# Side-chain replacements in a nanobody against a plasmid stabilization protein

The surface this nanobody covers is made up of a strand near the target's N-terminus, the helices that follow, and the short loop between them. The target is a plasmid stabilization system protein from Candidatus Gottesmanbacteria, possibly a single domain of it. All structures and outcomes here are model predictions, and none has been checked by experiment.

Target sequence: MFRIVLRNNAKKFLQKLSRDQYLRFSTALHKLSVDPTGGDVKKLRGDLPGAYRLRVGKWRVLFIRKDDERCIDIITIEKRGDIY

Starting nanobody: EVQLLESGGGLVQPGGSLRLSCAASGRTSSINTMGWFRQAPGKGREFVATIDLSNDFTYYGDSVKGRFTISRDNSKNTAYLQMNSLRAEDTAVYYCAATPAGIPFRIGEPYFAYWGQGTQVTVSS

Numbering runs sequentially along each chain and follows no antibody scheme. Residues discussed from 54 to 59 belong to the binder's CDR2, those above 100 to its CDR3, and those below 40 to the target. Each mutant is built on, and compared with, the best design so far, called the incumbent.

## 1. Asn55 to Val and Arg106 to Gln

The sequence containing Asn55 to Val and Arg106 to Gln is predicted to bind more tightly. Asn55 only grazes target Ile4, whereas Val55 makes a backbone hydrogen bond to Lys11. Arg106 hydrogen-bonds to target Thr27 and His30, while the shorter, neutral Gln merely brushes that helix. These contacts do not clearly explain the gain, and neither replacement can be credited alone. Both carry forward.

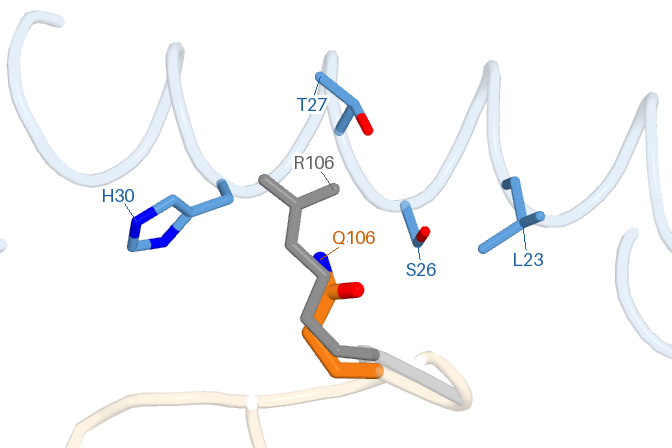
Arg106 (old side chain, gray) to Gln (new, orange), beside target Leu23, Ser26, Thr27 and His30 (blue). Only one of the repeated predictions is pictured each time, with dashes for its possible hydrogen bonds; the description keeps to bonds found in a majority of the models.

## 2. Val55 to Leu and Phe105 to Val

Modeling suggests that with Val55 to Leu and Phe105 to Val, the binder loses much of its affinity. No reliable pose emerges. In the incumbent, Phe105 lies against target Ile4, Leu6 and Leu29, and Val is probably too short to span that hydrophobic patch. The larger Leu55 may also contribute. Both are dropped.

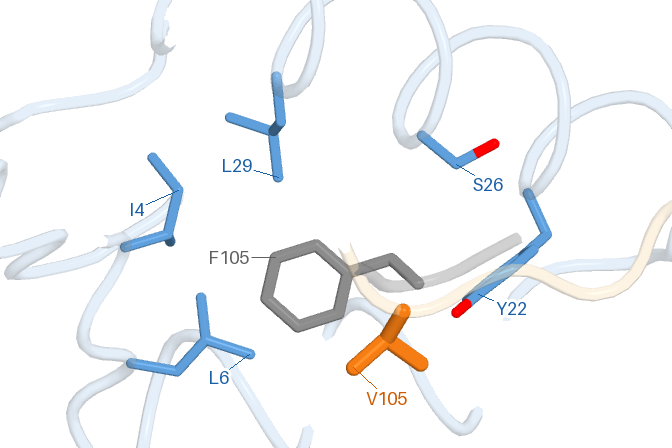
Phe105 to Val, overlaid on the earlier pose, with target Ile4, Leu6, Tyr22 and Leu29.

## 3. Tyr59 to Met

The Tyr59 to Met variant is predicted to bind far more weakly than the incumbent, and its placement is uncertain. Tyr59 rests on target Gln15 and Tyr22 and hydrogen-bonds to the backbone of Leu17, Ser18 and Arg19. Met offers neither a flat ring nor a hydroxyl, so it likely gives up both roles. Tyr stays.

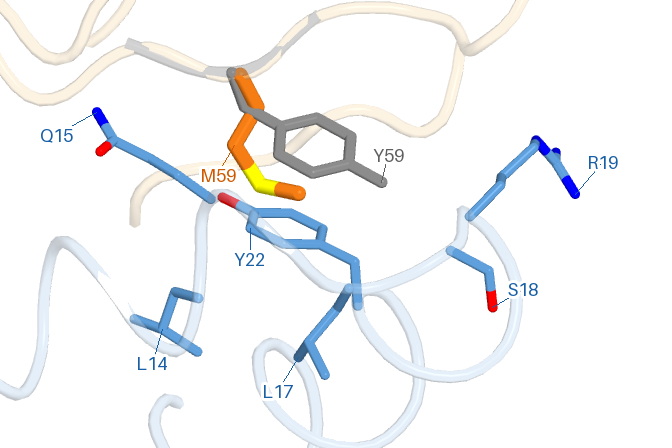
Tyr59 to Met, overlaid on the earlier pose, with target Gln15, Leu17, Ser18, Arg19 and Tyr22.

## 4. Phe57 to His and Pro104 to Ser

The model suggests that Phe57 to His with Pro104 to Ser loosens binding sharply. It finds no dependable pose. Phe57 sits among target Leu6, Lys11, Leu14, Gln15 and Tyr22, where a smaller, polar ring would plausibly fit poorly. Pro104 hardly reaches His30, making His57 the likelier cause, though the pair cannot be separated. Neither is kept.

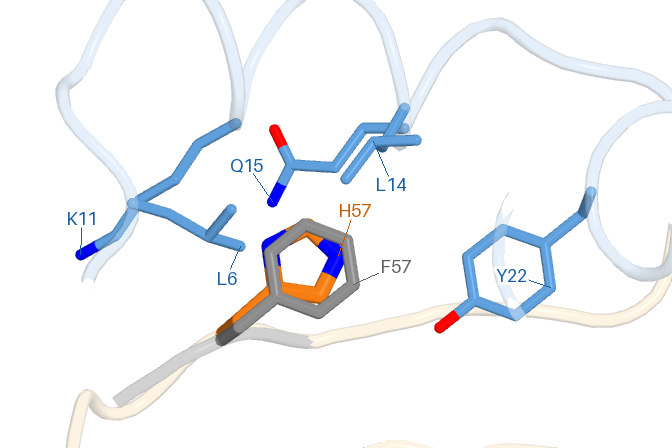
Phe57 to His, overlaid on the earlier pose, with target Leu6, Lys11, Leu14 and Tyr22.

## 5. Pro104 to Val

The sequence containing Pro104 to Val is expected to bind more tightly. Like Pro, Val only skims target His30, now along with Ser33. The clearer changes are in CDR2, where Val55 settles against Ile4 and Asp56 forms a salt bridge with Lys11. Removing proline's backbone constraint may let the binder seat differently. Val104 carries forward.

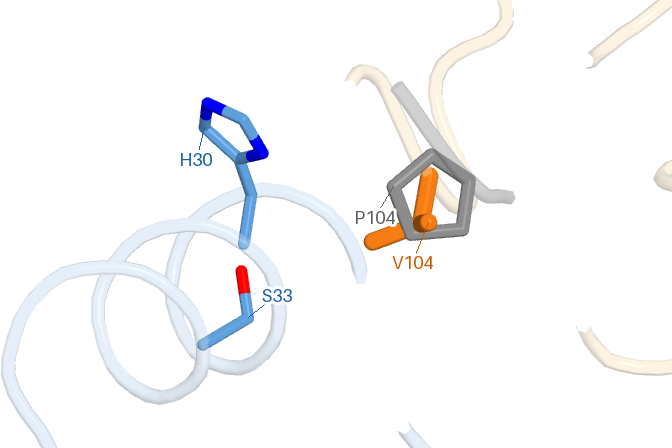
Pro104 to Val, near target His30 and Ser33.

## 6. Asp56 to Gly and Tyr59 to Met

With Asp56 to Gly and Tyr59 to Met, modeled affinity falls steeply. The binder cannot be placed with confidence. Gly lacks the carboxylate that pairs with target Lys11, but Met59 alone already gave a similar result, so this says little about Asp56. The incumbent stands.

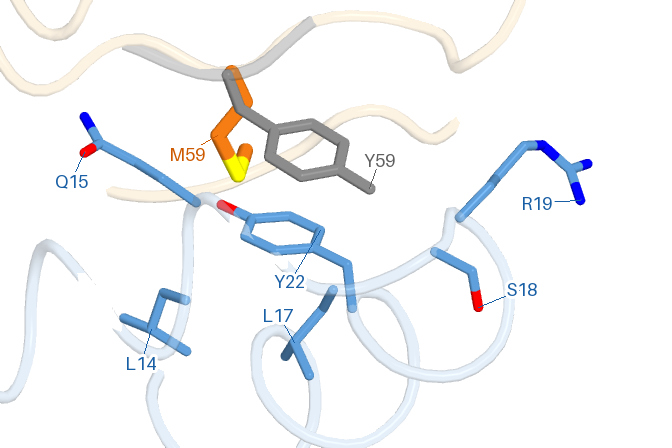
Tyr59 to Met, overlaid on the earlier pose, with target Gln15, Leu17, Arg19 and Tyr22.

## 7. Phe57 to Ala

Against the incumbent, the Phe57 to Ala variant is predicted to be a far weaker binder, with no trustworthy pose. A methyl group presumably leaves the space between target Leu6, Leu14 and Tyr22 unfilled. As a single replacement, this shows directly how much the model depends on Phe57, which stays.

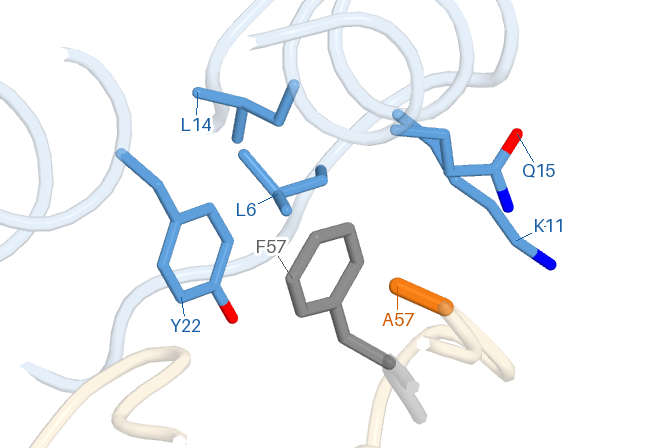
Phe57 to Ala, among target Leu6, Lys11, Leu14, Gln15 and Tyr22.

## 8. Ser54 to Glu and Ile103 to Val

The modeled complex suggests that Ser54 to Glu with Ile103 to Val tightens binding. Glu54, like Ser, scarcely meets target Ile4, and Val103 loses Ile's faint contact with His30. An added negative charge might suit this Lys- and Arg-rich target, but the contacts leave the gain unexplained. Both carry forward.

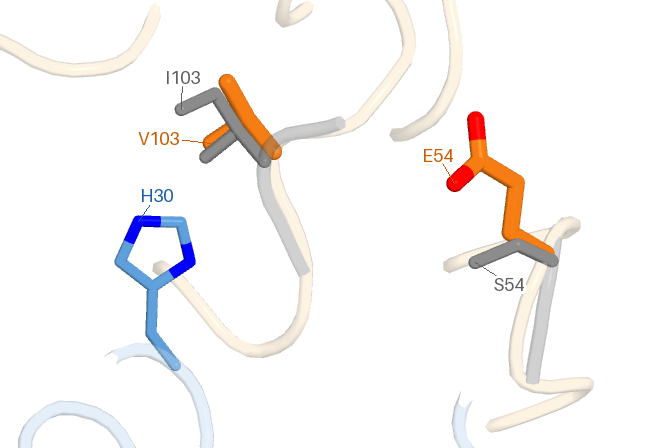
Ser54 to Glu and Ile103 to Val, with target His30.

## 9. Val55 to Asn

The sequence containing Val55 to Asn, which restores the starting residue, is predicted to bind more tightly. Val simply leans on target Ile4. Asn now hydrogen-bonds to the backbone of Ile4 and Leu6, lies against Val5 and Leu6, and makes a backbone hydrogen bond to Lys11. An amide, being both donor and acceptor, is a natural partner for a strand's exposed backbone.

Glu54 also gains a salt bridge with target Arg3 and Ile107 contacts Arg19, while Asp56 lets go of Lys11. Asn55 made none of these bonds at the start, so its value seems to depend on the intervening replacements. It is kept.

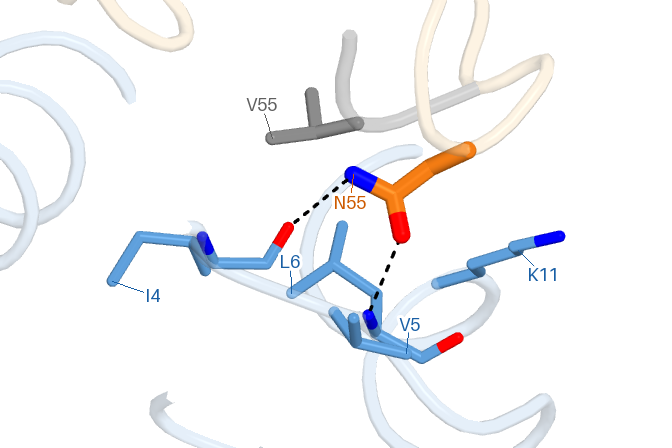
Val55 to Asn, beside target Ile4, Val5, Leu6 and Lys11.

## 10. Asn55 to Gln

Modeling suggests that with Asn55 to Gln, the binder roughly retains its affinity. The longer amide keeps the hydrogen bonds to the Ile4 and Leu6 backbone but loses Asn's other contacts. In CDR3, Gln106 gains a side-chain interaction with target Ser26 as Val104 and Phe105 give up some packing. The amide appears to matter more than its reach. Asn stays.

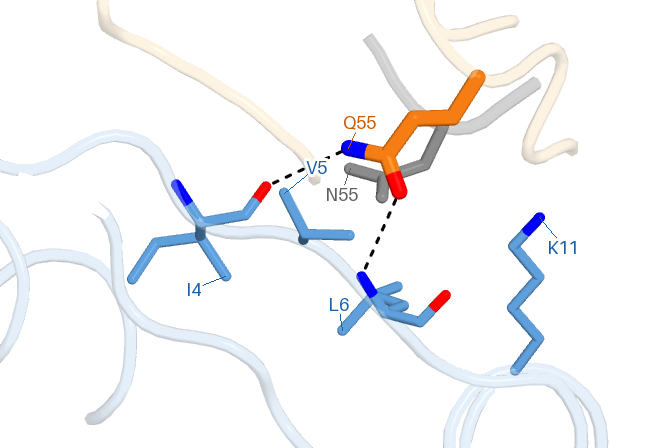
Asn55 to Gln, beside target Ile4, Val5, Leu6 and Lys11.

## 11. Phe57 to Tyr and Tyr59 to Met

The variant with Phe57 to Tyr and Tyr59 to Met is expected to bind far more weakly, and its pose is unresolved. Both rings that rest on target Tyr22 are altered. Met59 could account for the whole loss, so Tyr57 cannot be judged here. Both are discarded.

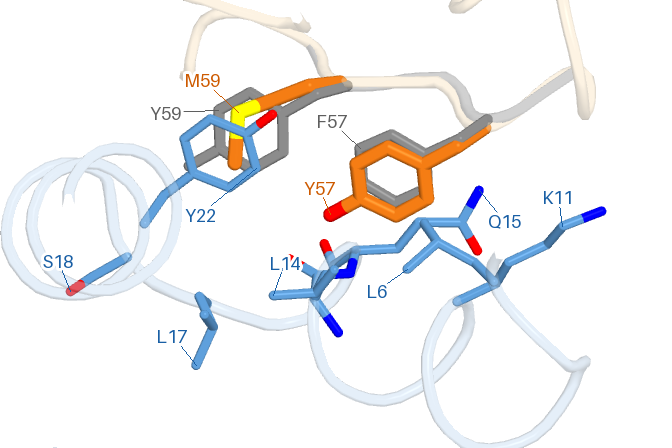
Phe57 to Tyr and Tyr59 to Met, overlaid on the earlier pose, with target Leu6, Leu14, Leu17 and Tyr22.

## 12. Tyr59 to Leu and Gly102 to Val

The model suggests that Tyr59 to Leu with Gly102 to Val greatly loosens binding. No convincing complex forms. Leu cannot reproduce Tyr's hydrogen bonds to the Leu17 and Arg19 backbone. Gly102 makes a backbone hydrogen bond to target His30, which a branched side chain might disturb. Either could be responsible, and neither is kept.

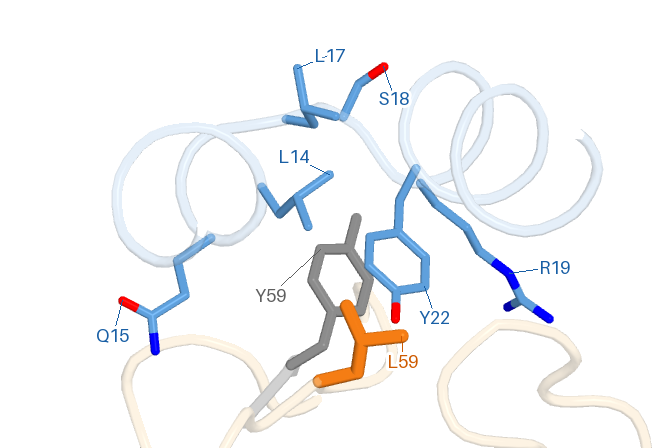
Tyr59 to Leu, near target Gln15, Leu17, Arg19 and Tyr22.

## 13. Phe105 to Tyr

The sequence containing Phe105 to Tyr is predicted to bind about as tightly as the incumbent. The ring still covers target Ile4 and Leu6 and the backbone bond to Tyr22 survives. Tyr adds a hydrogen bond to the Ile4 backbone but loses contact with Ser26 and Leu29. Elsewhere, Gln106 gains contacts with Ser26 and Tyr111 with His30, while Glu54 loses Arg3 and Asn55 loses part of its hold on the strand. This looks like an even trade, and Phe stays.

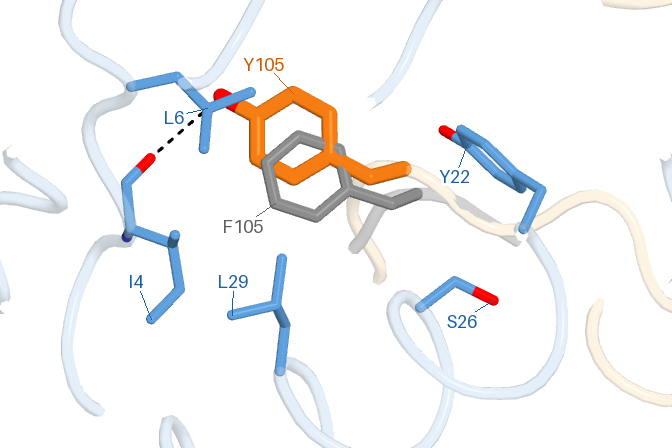
Phe105 to Tyr, among target Ile4, Leu6, Tyr22, Ser26 and Leu29.

## 14. Val104 to Pro and Gln106 to Leu

With Val104 to Pro and Gln106 to Leu, predicted affinity drops heavily. Val104 rests on target His30, whereas Pro only brushes it. Leu106 lies against Ser26 and His30, but loses Gln's hydrogen bond to the Ser26 backbone. The result fits the earlier preference for Val over Pro, although the missing amide may matter too. The incumbent stands.

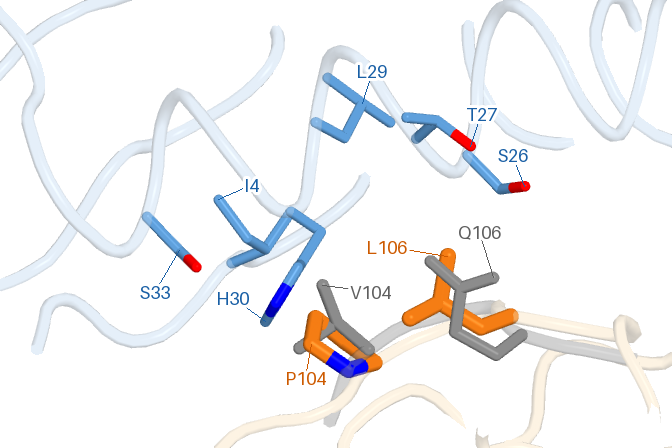
Val104 to Pro and Gln106 to Leu, near target Ile4, Ser26 and His30.

## 15. Phe57 to Tyr

On its own, the Phe57 to Tyr variant is predicted to bind far more weakly, without a credible pose. The only addition is a hydroxyl, which may be crowded or left without a partner near target Leu6 and Leu14. Together with the Ala and His mutants, this suggests a site selective for both size and nonpolar character. Phe stays.

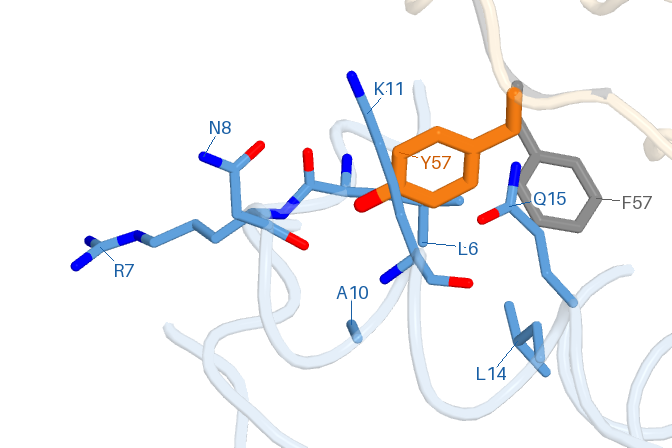
Phe57 to Tyr, overlaid on the earlier pose, with target Leu6, Lys11, Leu14 and Gln15.

## 16. Val104 to Ile and Gly108 to Leu

The modeled complex suggests that Val104 to Ile with Gly108 to Leu tightens binding. Ile keeps the contact with target His30 and extends to Ile4. Leu108 lies against Leu23, where Gly made no lasting contact. Glu54 also rests against Arg3, while Gln106 loses its bond to Ser26 and Ile107 leaves Arg19. Extra hydrophobic contact is a plausible reason for the gain, though neither replacement is isolated. Both are kept.

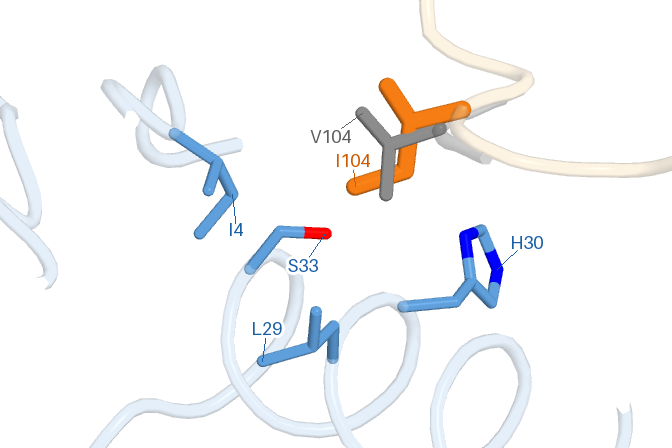
Val104 to Ile, near target Ile4, Leu29, His30 and Ser33.

## What this target wants from a binder

Mutant 16 is the best design overall, with a confidently modeled interface and far stronger predicted binding than the start. It carries Glu54, Val103, Ile104, Gln106 and Leu108.

Final nanobody: EVQLLESGGGLVQPGGSLRLSCAASGRTSSINTMGWFRQAPGKGREFVATIDLENDFTYYGDSVKGRFTISRDNSKNTAYLQMNSLRAEDTAVYYCAATPAGVIFQILEPYFAYWGQGTQVTVSS

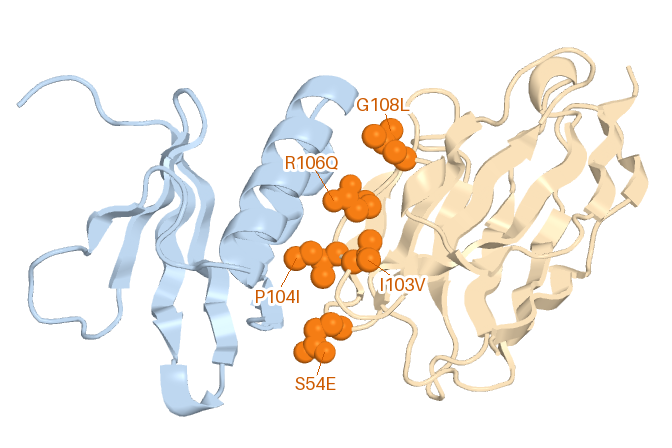
The final complex, with the target pale blue, the binder pale orange and side chains that differ from the start as orange spheres.

The predictions favor an aromatic core around target Tyr22. Binder position 57 needs Phe against Leu6 and Leu14, position 59 needs Tyr reaching the backbone from Leu17 to Arg19, and position 105 accepts Phe or Tyr over Ile4 and Leu6. Thr58, never varied, hydrogen-bonds to Gln15.

Along the target's strand, the models favor an amide at 55 for backbone hydrogen bonds, alongside Glu54 paired with Arg3. Over the helix, the best design places aliphatic side chains at 104, 107 and 108, covering His30, Tyr22 and Leu23.

The clearest things to avoid are Ala or Tyr at 57 and Met at 59, each sharply unfavorable alone, and Pro at 104. His57, Leu59, Val105 and Leu106 are also suspect, but each appears only alongside another replacement.